The target was a Spirochaetota hemerythrin, or possibly one domain of it: MPIFEWDKDFEVTVETFNEQHRYLVSLINNLYNEMKAGKGSAYMEKLLDELVVYAASHFQNEEEMMDKHQFPELEIHRNEHENFKSRLKELCKNYYNKKSKLEIETFQFLKNWLSRHILGLDQKYSEFFRGKL

The starting binder was a nanobody (VHH): QVQLQESGGGLVQAGGSLRLSCAKSGRTYGIYKDGWFRQAPGKEREFVAAIINFLSLTNYADSVKGRFTILRDKGMNTAYLQMNSLEPEDTAVYYCAAGPGFSGSPEAYDFWGQGTQVTVSS

Predicted starting complex, target first:
Amino acid sequence: MPIFEWDKDFEVTVETFNEQHRYLVSLINNLYNEMKAGKGSAYMEKLLDELVVYAASHFQNEEEMMDKHQFPELEIHRNEHENFKSRLKELCKNYYNKKSKLEIETFQFLKNWLSRHILGLDQKYSEFFRGKL
Amino acid sequence: QVQLQESGGGLVQAGGSLRLSCAKSGRTYGIYKDGWFRQAPGKEREFVAAIINFLSLTNYADSVKGRFTILRDKGMNTAYLQMNSLEPEDTAVYYCAAGPGFSGSPEAYDFWGQGTQVTVSS
Repeated sequence: MPIFEWDKDFEVTVETFNEQHRYLVSLINNLYNEMKAGKGSAYMEKLLDELVVYAASHFQNEEEMMDKHQFPELEIHRNEHENFKSRLKELCKNYYNKKSKLEIETFQFLKNWLSRHILGLDQKYSEFFRGKL
Repeated sequence: QVQLQESGGGLVQAGGSLRLSCAKSGRTYGIYKDGWFRQAPGKEREFVAAIINFLSLTNYADSVKGRFTILRDKGMNTAYLQMNSLEPEDTAVYYCAAGPGFSGSPEAYDFWGQGTQVTVSS
């Protein structure tokens, strides 16, 4: 049973971004299920691997789209993306250093990111891009 | 299709330095990490260093920490391995590798160079 179900509240106007956001939701749900099975720690390398790929492509795509269309709050989004990068770098360093309970820390981070970024900030550019794409 | 070409290997005295280069050509979309591995005769290929380009995050094998530095240029077409304070035990064929993501296992690298010989004499 997933802890997060995709619904219309997550949707933005750019469908490729919706696909990327659904992918993040699936990663969060997978981590939760692995933690319930007592396998959260063993899942961490795969999860961090997929998060690096997700962030590297998704943030670049969003920022390029916002820049191309001169979205007024682009810098706010860039700052949030830089915060995610900083946090992800910290999680990866903690993985190299074999920090305990890393799966719990990562799950809490991703929950907060999903809520704040996708349900909040990304909805603002969705309103801006309506009719432009 | 990405192709990797190492250069800069050779013979050096113990305590010396070498700088290896790894030039990437072809389509580099989806490549987010560069790595260096080495293989001594009769041994398995072992991890040396990696950089996760998106995060500017480096990782090193314990045996080379403080002596080796992985670098890349601004164009991200060339990765380097600066090797200082070389020891005879560093003698090996060095391979550069590239791939997506974070994982450090050899299976997570999609592209490999042909290798360059580094020989450290005592």

The site lay on target helices, with Glu45 to Gln60 on one side and Lys85 to Tyr96 on the other. The binder reached it with all three CDR loops, numbered here sequentially rather than by an antibody scheme. Each effect reported below was computed from a predicted complex, and neither structures nor outcomes were measured. "The parent" means the best design up to that point.

## Design 1

Tyr32Met (CDR1), Leu57Val (CDR2) and Gly104His (CDR3) came together. Tyr32 had rested on target Val53 and Ala56, Leu57 on Lys89, Cys92, Lys93 and Tyr96, and Gly104 had grazed Glu45. Predicted affinity turned out lower. Met32 added target Val52 and His104 brushed Tyr96, but the shorter Val57 missed Lys93. Backbone hydrogen bonds from binder Leu55 and Ser56 to Lys89 also disappeared, suggesting a loosened CDR2.

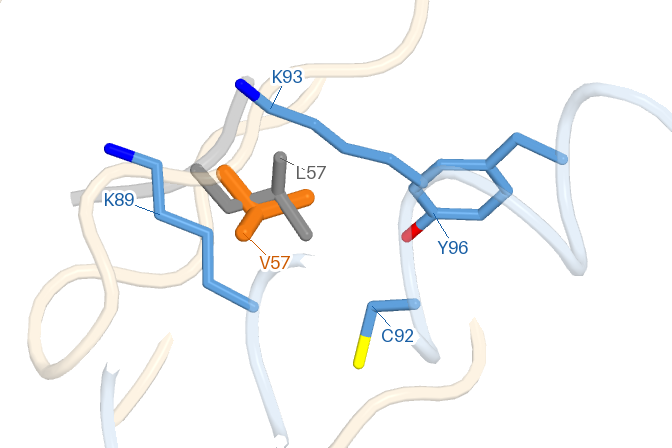
Leu57Val beside target Lys89, Cys92, Lys93 and Tyr96, with the old side chain gray, the new one orange and target residues blue. The close-ups each come from a single predicted structure, whose polar contacts are dashed; the text follows the consensus of the predictions, so the two can differ.

## Design 2

Thr58Ile altered a CDR2 residue that skimmed target Tyr96. Phe102Leu replaced a CDR3 ring lying against target Glu45, Leu48, Asp49, Cys92, Tyr95 and Tyr96. Modelled binding trailed the parent's. Ile58 found no lasting contact. Leu102 gained a backbone hydrogen bond to Tyr96, but its packing on Glu45 and Asp49 was gone, as was binder Ser103's on Glu45. Leucine probably filled the space less fully.

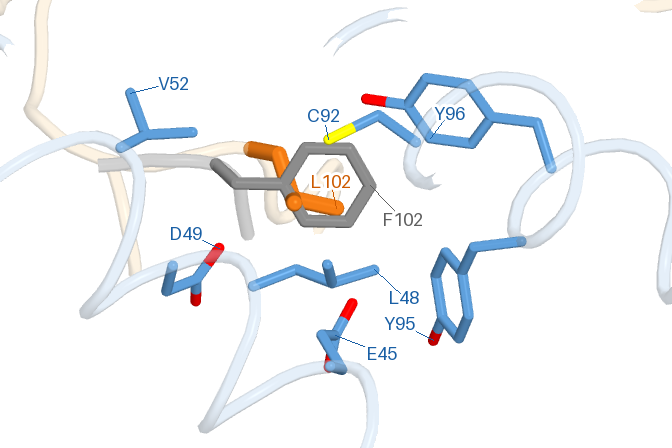
Phe102Leu among target Leu48, Asp49, Cys92, Tyr95 and Tyr96.

## Design 3

Tyr32Arg put a charge where the ring had met target Val53 and Ala56, and Leu57Val again shortened the side chain reaching Lys93. The target was predicted to find this a looser partner. Arg32 kept only Ala56, Val57 fell short of Lys93, and binder Ser56 lost its bond to Lys89. These last losses echoed design 1, casting suspicion on the shared valine without isolating it.

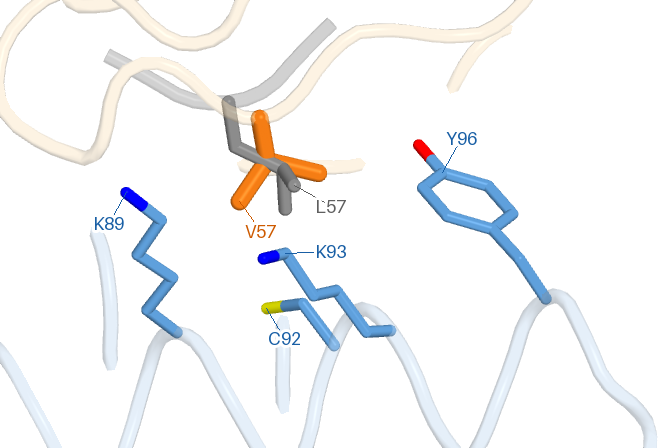
Leu57Val with target Lys89, Cys92, Lys93 and Tyr96.

## Design 4

Phe102Ile alone changed the ring that bridged target Leu48 and Tyr95 and their neighbors. Computed affinity came out lower. Ile102 bonded through its backbone to Asp49 and Tyr96 but packed only on Glu45, Leu48 and Tyr95. Binder Tyr32 gained Val52, while Asn59 left Tyr96 and Ser103 left Glu45 and Asp49. Hydrophobicity was apparently insufficient without phenylalanine's broad, flat shape.

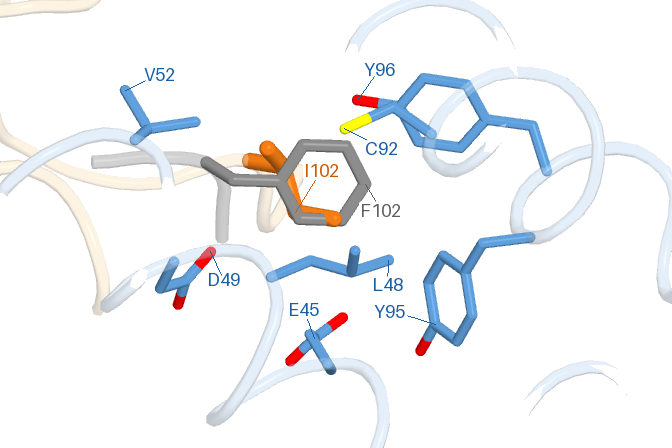
Phe102Ile among target Glu45, Leu48, Asp49, Tyr95 and Tyr96.

## Design 5

Tyr32Trp enlarged the CDR1 ring that lay on target Val53 and Ala56. Predicted binding surpassed the parent's, and this design became the new parent. Trp32 itself had no persistent target contact. Instead, binder Ile31 met Ala56 and Leu55 reached Cys92, so the bulky indole may have helped indirectly by repositioning the loops.

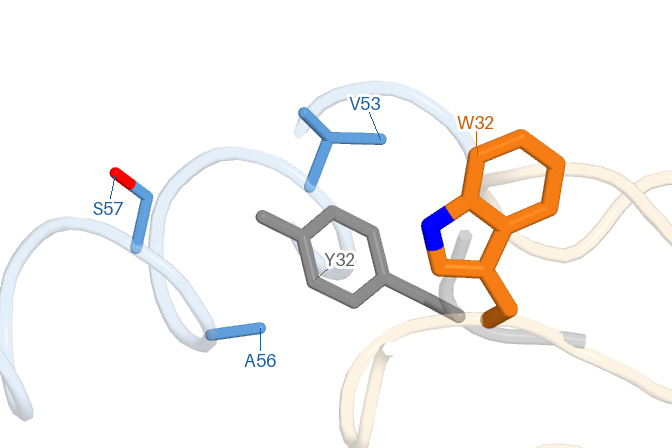
Tyr32Trp near target Val53, Ala56 and Ser57.

## Design 6

Phe54Tyr added a hydroxyl to the CDR2 ring on target Ala55, Ala56 and Lys85. Ser105Arg lengthened a CDR3 residue that had stayed clear of the target. The pair made for a tighter predicted partner, and both were carried forward. Tyr54 added packing on Val52 and a backbone hydrogen bond with Lys85. Arg105 formed a salt bridge with Glu45 and packed against it, as binder Phe102 ceased to. Either the extended packing or the complementary charge could have helped.

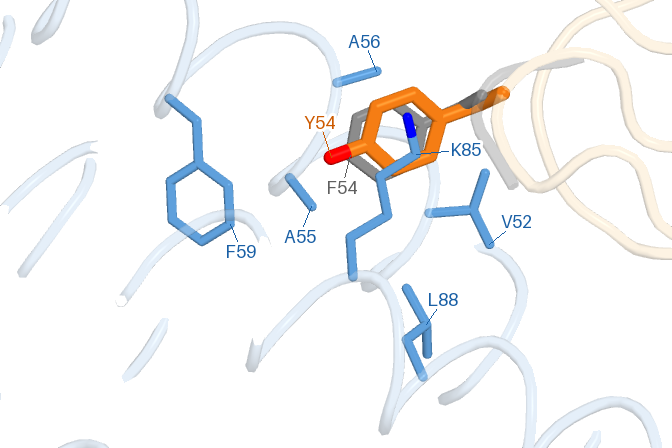
Phe54Tyr beside target Val52, Ala55, Ala56 and Lys85.

## Design 7

Leu55Ala trimmed the CDR2 side chain on target Leu88, Lys89 and Cys92. Phe102Thr replaced the ring on Leu48, Asp49, Val52, Cys92, Tyr95 and Tyr96. Predicted affinity turned out much lower, and the binder could not be placed reliably. Shrinking both hydrophobic side chains probably removed too much buried surface.

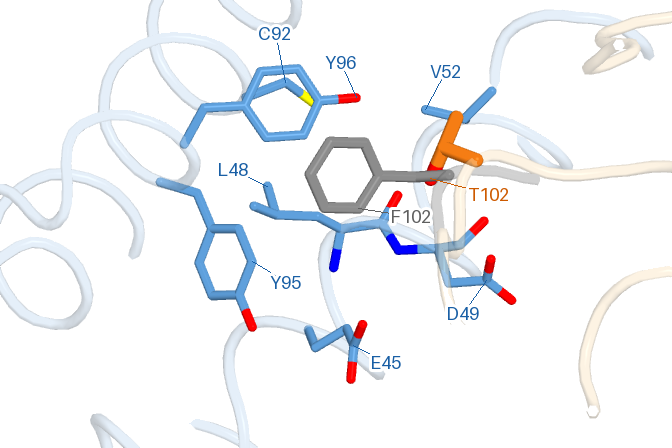
Phe102Thr laid onto the parent's pose, among target Leu48, Asp49, Val52, Cys92, Tyr95 and Tyr96.

## Design 8

Trp32Tyr restored the original residue where tryptophan had made no lasting contact, and Arg105Lys changed the cation paired with target Glu45. Computed binding fell behind the parent's. Tyr32 regained Val53 and Ala56, while binder Ile31 lost Ala56. Lys105 kept the salt bridge but ceded the packing on Glu45 to Phe102. Undoing design 5 could explain the decline, so lysine's own cost remained unclear.

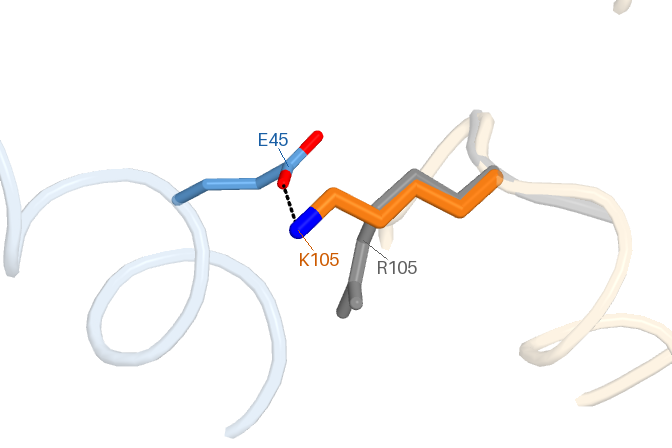
Arg105Lys opposite target Glu45.

## Design 9

Gly101His, Ser103Lys and Arg105Phe reworked CDR3. Gly101 had lightly touched target Asp49, Val52 and Val53, Ser103 had hydrogen-bonded to Glu45 and Asp49, and Arg105 had paired with Glu45. The target was expected to find this a far looser partner. His101 bonded to Asp49 and Phe105 to Tyr96, but the salt bridge and Ser103's bonds were gone. Binder Tyr54 and Leu55 also lost their backbone bonds, suggesting that the disturbance spread into CDR2.

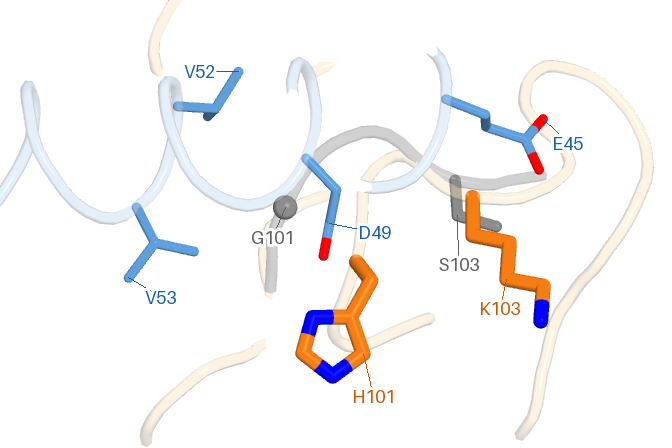
Ser103Lys and Gly101His near target Glu45, Asp49, Val52 and Val53.

## Design 10

Tyr54Ser removed the ring covering target Val52, Ala55, Ala56 and Lys85, while Ser103Tyr put one where serine had bonded to Glu45 and Asp49. Modelled affinity dropped sharply, and no dependable binding geometry emerged. A gap under CDR2, crowding at CDR3, or both might have been responsible.

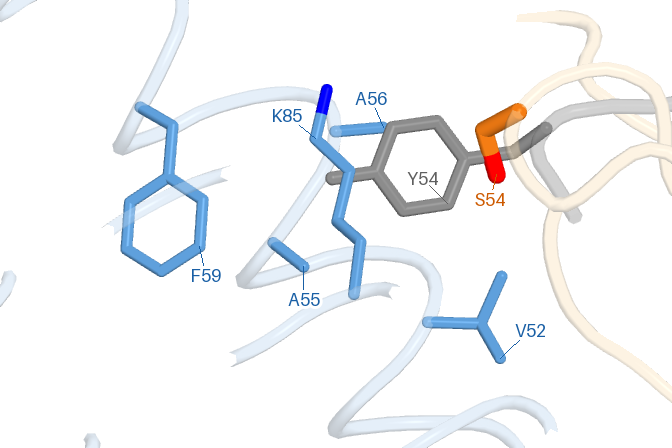
Tyr54Ser with target Val52, Ala55, Ala56 and Lys85.

## Design 11

Ile52Val shortened a CDR2 residue that grazed target Val52 and Tyr96. Tyr54Glu made the position facing Ala55, Ala56 and Lys85 acidic, and Phe102Tyr added a hydroxyl to the ring between Leu48 and Tyr95. Predicted binding trailed the parent's by a wide margin, with the binder's placement uncertain. Burying polar groups against largely nonpolar surfaces was a plausible cost, though no single substitution could be blamed.

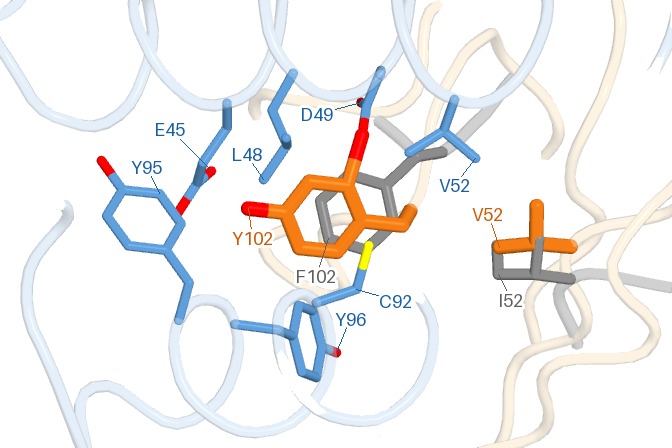
Phe102Tyr and Ile52Val with target Leu48, Asp49, Val52, Cys92, Tyr95 and Tyr96.

## Design 12

In CDR1, Tyr29Ser changed a residue away from the interface and Ile31Phe one lying on target Ala56. In CDR2, Ser56Asp changed a residue whose backbone bonded to Lys89. The target was predicted to find this a tighter partner, and all three substitutions entered the parent. Ser29 stayed clear, Phe31 and Asp56 kept their predecessors' contacts, and binder Ser103 gained packing on Asp49. These contacts explained little. Aspartate may have suited the nearby target lysines, although no salt bridge appeared.

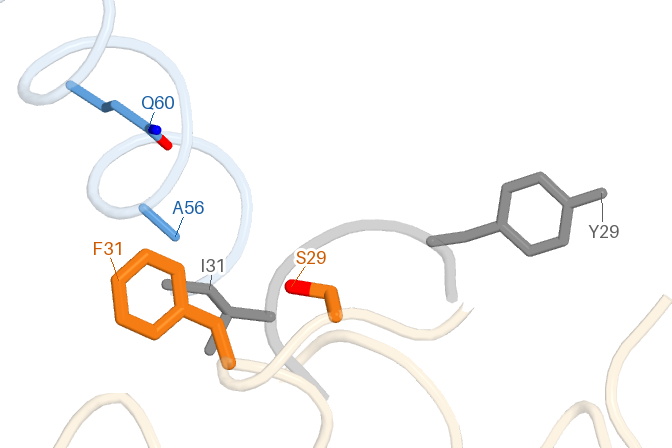
Ile31Phe and Tyr29Ser with target Ala56 and Gln60.

## Design 13

Leu57Ser alone replaced the side chain spanning target Lys89, Cys92, Lys93 and Tyr96. Computed affinity turned out far lower. Ser57 retained only Lys89, and binder Leu55 lost its backbone bond to that lysine. Small gains elsewhere, including binder Phe31 on target Ser57, did not compensate. As the valine designs had hinted, the position seemed to need a long nonpolar side chain that also steadied CDR2.

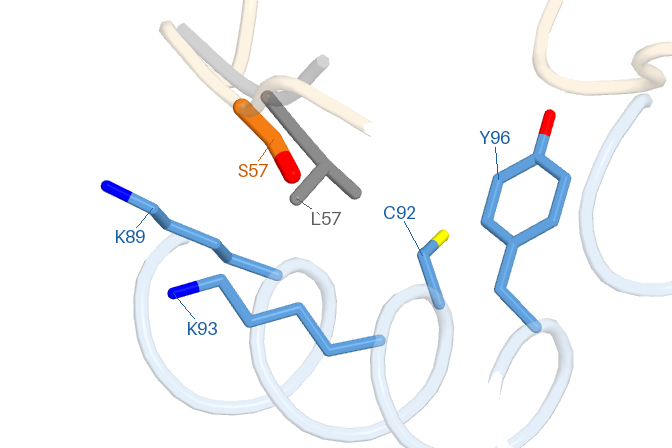
Leu57Ser beside target Lys89, Cys92, Lys93 and Tyr96.

## Design 14

Phe31Ile reverted the residue on target Ala56, Phe102Ile again replaced the ring between Leu48 and Tyr95, and Pro106Glu changed a CDR3 residue off the interface. Modelled binding fell short of the parent's. Neither Ile31 nor Glu106 held a contact, though binder Trp32 reached Val52 and Ala56. Ile102 stopped packing on Asp49, Val52 and Tyr96, and binder Ser103 lost Asp49. The resemblance to design 4 pointed toward the missing ring at 102.

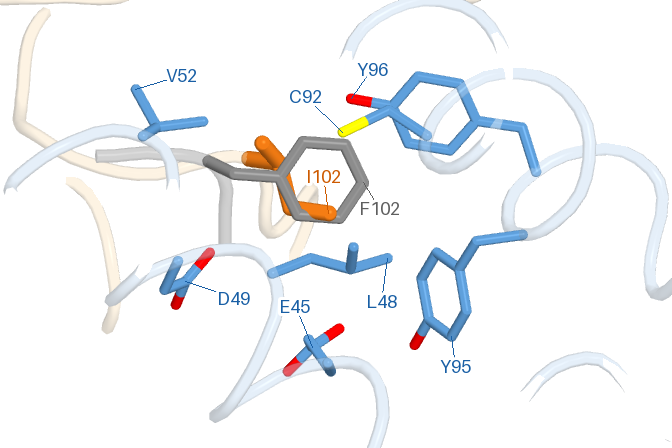
Phe102Ile with target Leu48, Asp49, Val52, Cys92, Tyr95 and Tyr96.

## Design 15

Leu55Arg introduced a charge against target Leu88, Lys89 and Cys92. Thr58Val and Pro100Val changed residues in glancing contact, the first with Tyr96 and the second with Asp49 and Val53. The result was a much looser predicted partner that lacked a trustworthy orientation. Arginine probably suited neither the nonpolar patch nor its flanking lysines, but losing proline could also have reshaped CDR3.

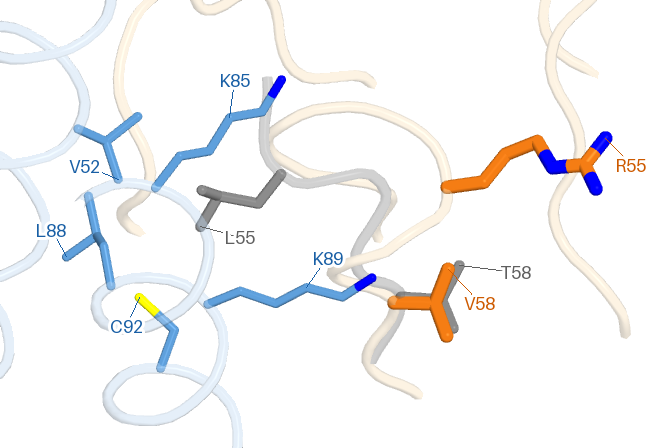
Leu55Arg and Thr58Val laid onto the parent's pose, near target Lys85, Leu88, Lys89 and Cys92.

## Design 16

Tyr54Ala alone removed the ring on target Val52, Ala55, Ala56 and Lys85. Predicted affinity came out far lower. Ala54 touched only Ala56. Binder Leu55 picked up Lys85 but lost Cys92 and its bond to Lys89, as though sliding toward the vacancy. The ring seemed both to cover the target and to position its neighbor, consistent with the serine and glutamate designs.

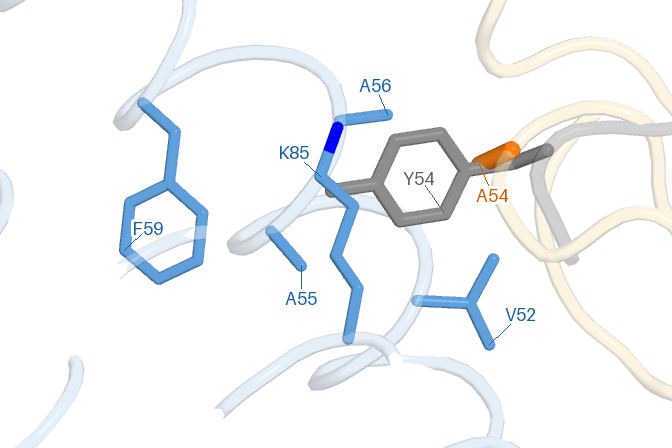
Tyr54Ala opposite target Val52, Ala55, Ala56 and Lys85.

## Design 17

Tyr54Phe took the hydroxyl off the ring by target Val52 and Lys85, and Ser103Arg enlarged the residue bonded to Glu45 and Asp49. Computed binding trailed the parent's. Phe54 lost Val52 and the bond with Lys85, reversing gains from design 6. Arg103 kept the backbone bond to Asp49 but lost the hydrogen bond to Glu45 and approached the like-charged target Lys46. Either change could have contributed.

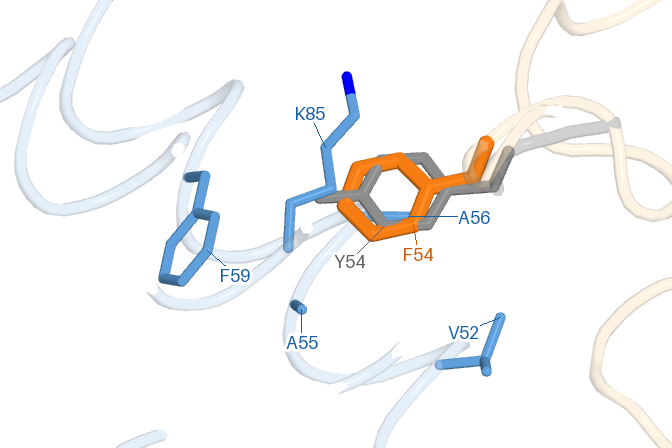
Tyr54Phe with target Val52, Ala55, Ala56 and Lys85.

## The best design

Design 12 was the best overall, carrying Tyr29Ser, Ile31Phe, Tyr32Trp, Phe54Tyr, Ser56Asp and Ser105Arg. Its interface was modelled with confidence, and its predicted binding was far stronger than the starting nanobody's.

Its sequence was: QVQLQESGGGLVQAGGSLRLSCAKSGRTSGFWKDGWFRQAPGKEREFVAAIINYLDLTNYADSVKGRFTILRDKGMNTAYLQMNSLEPEDTAVYYCAAGPGFSGRPEAYDFWGQGTQVTVSS

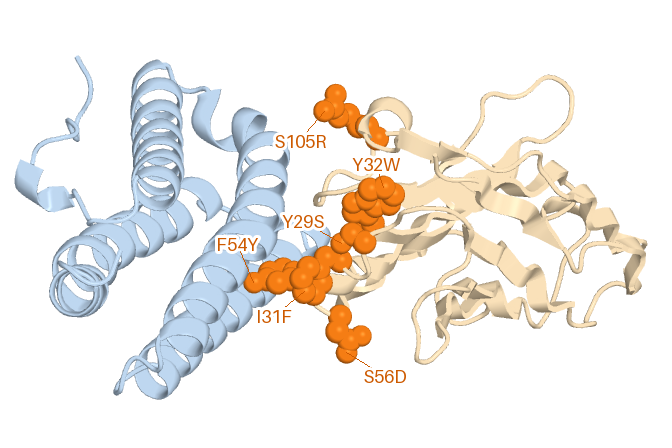
The whole final complex, with the target pale blue, the binder pale orange and side chains differing from the start as orange spheres.

## What the target wanted

The predictions favored large hydrophobic side chains across both sides of the site. Single substitutions gave the clearest support to an aromatic ring at binder position 54, over target Val52, Ala55, Ala56 and Lys85; leucine at 57, reaching Cys92, Lys93 and Tyr96; and phenylalanine at 102, between Leu48 and Tyr95. Tryptophan was preferred to tyrosine at 32, apparently for indirect reasons.

Combined substitutions gave less certain support to tyrosine over phenylalanine at 54, leucine at 55 against target Leu88 and Cys92, and Phe31 and Asp56 as a group with Ser29. At the acidic edge, the favored arrangement was a small serine at 103 bonding to target Glu45 and Asp49, with arginine at 105 pairing with Glu45.

The changes to avoid, by these predictions, were smaller side chains at 54, 55, 57 or 102, charges at 54 or 55, bulk at 103, and disruption of CDR2's backbone bonds to target Lys85 and Lys89.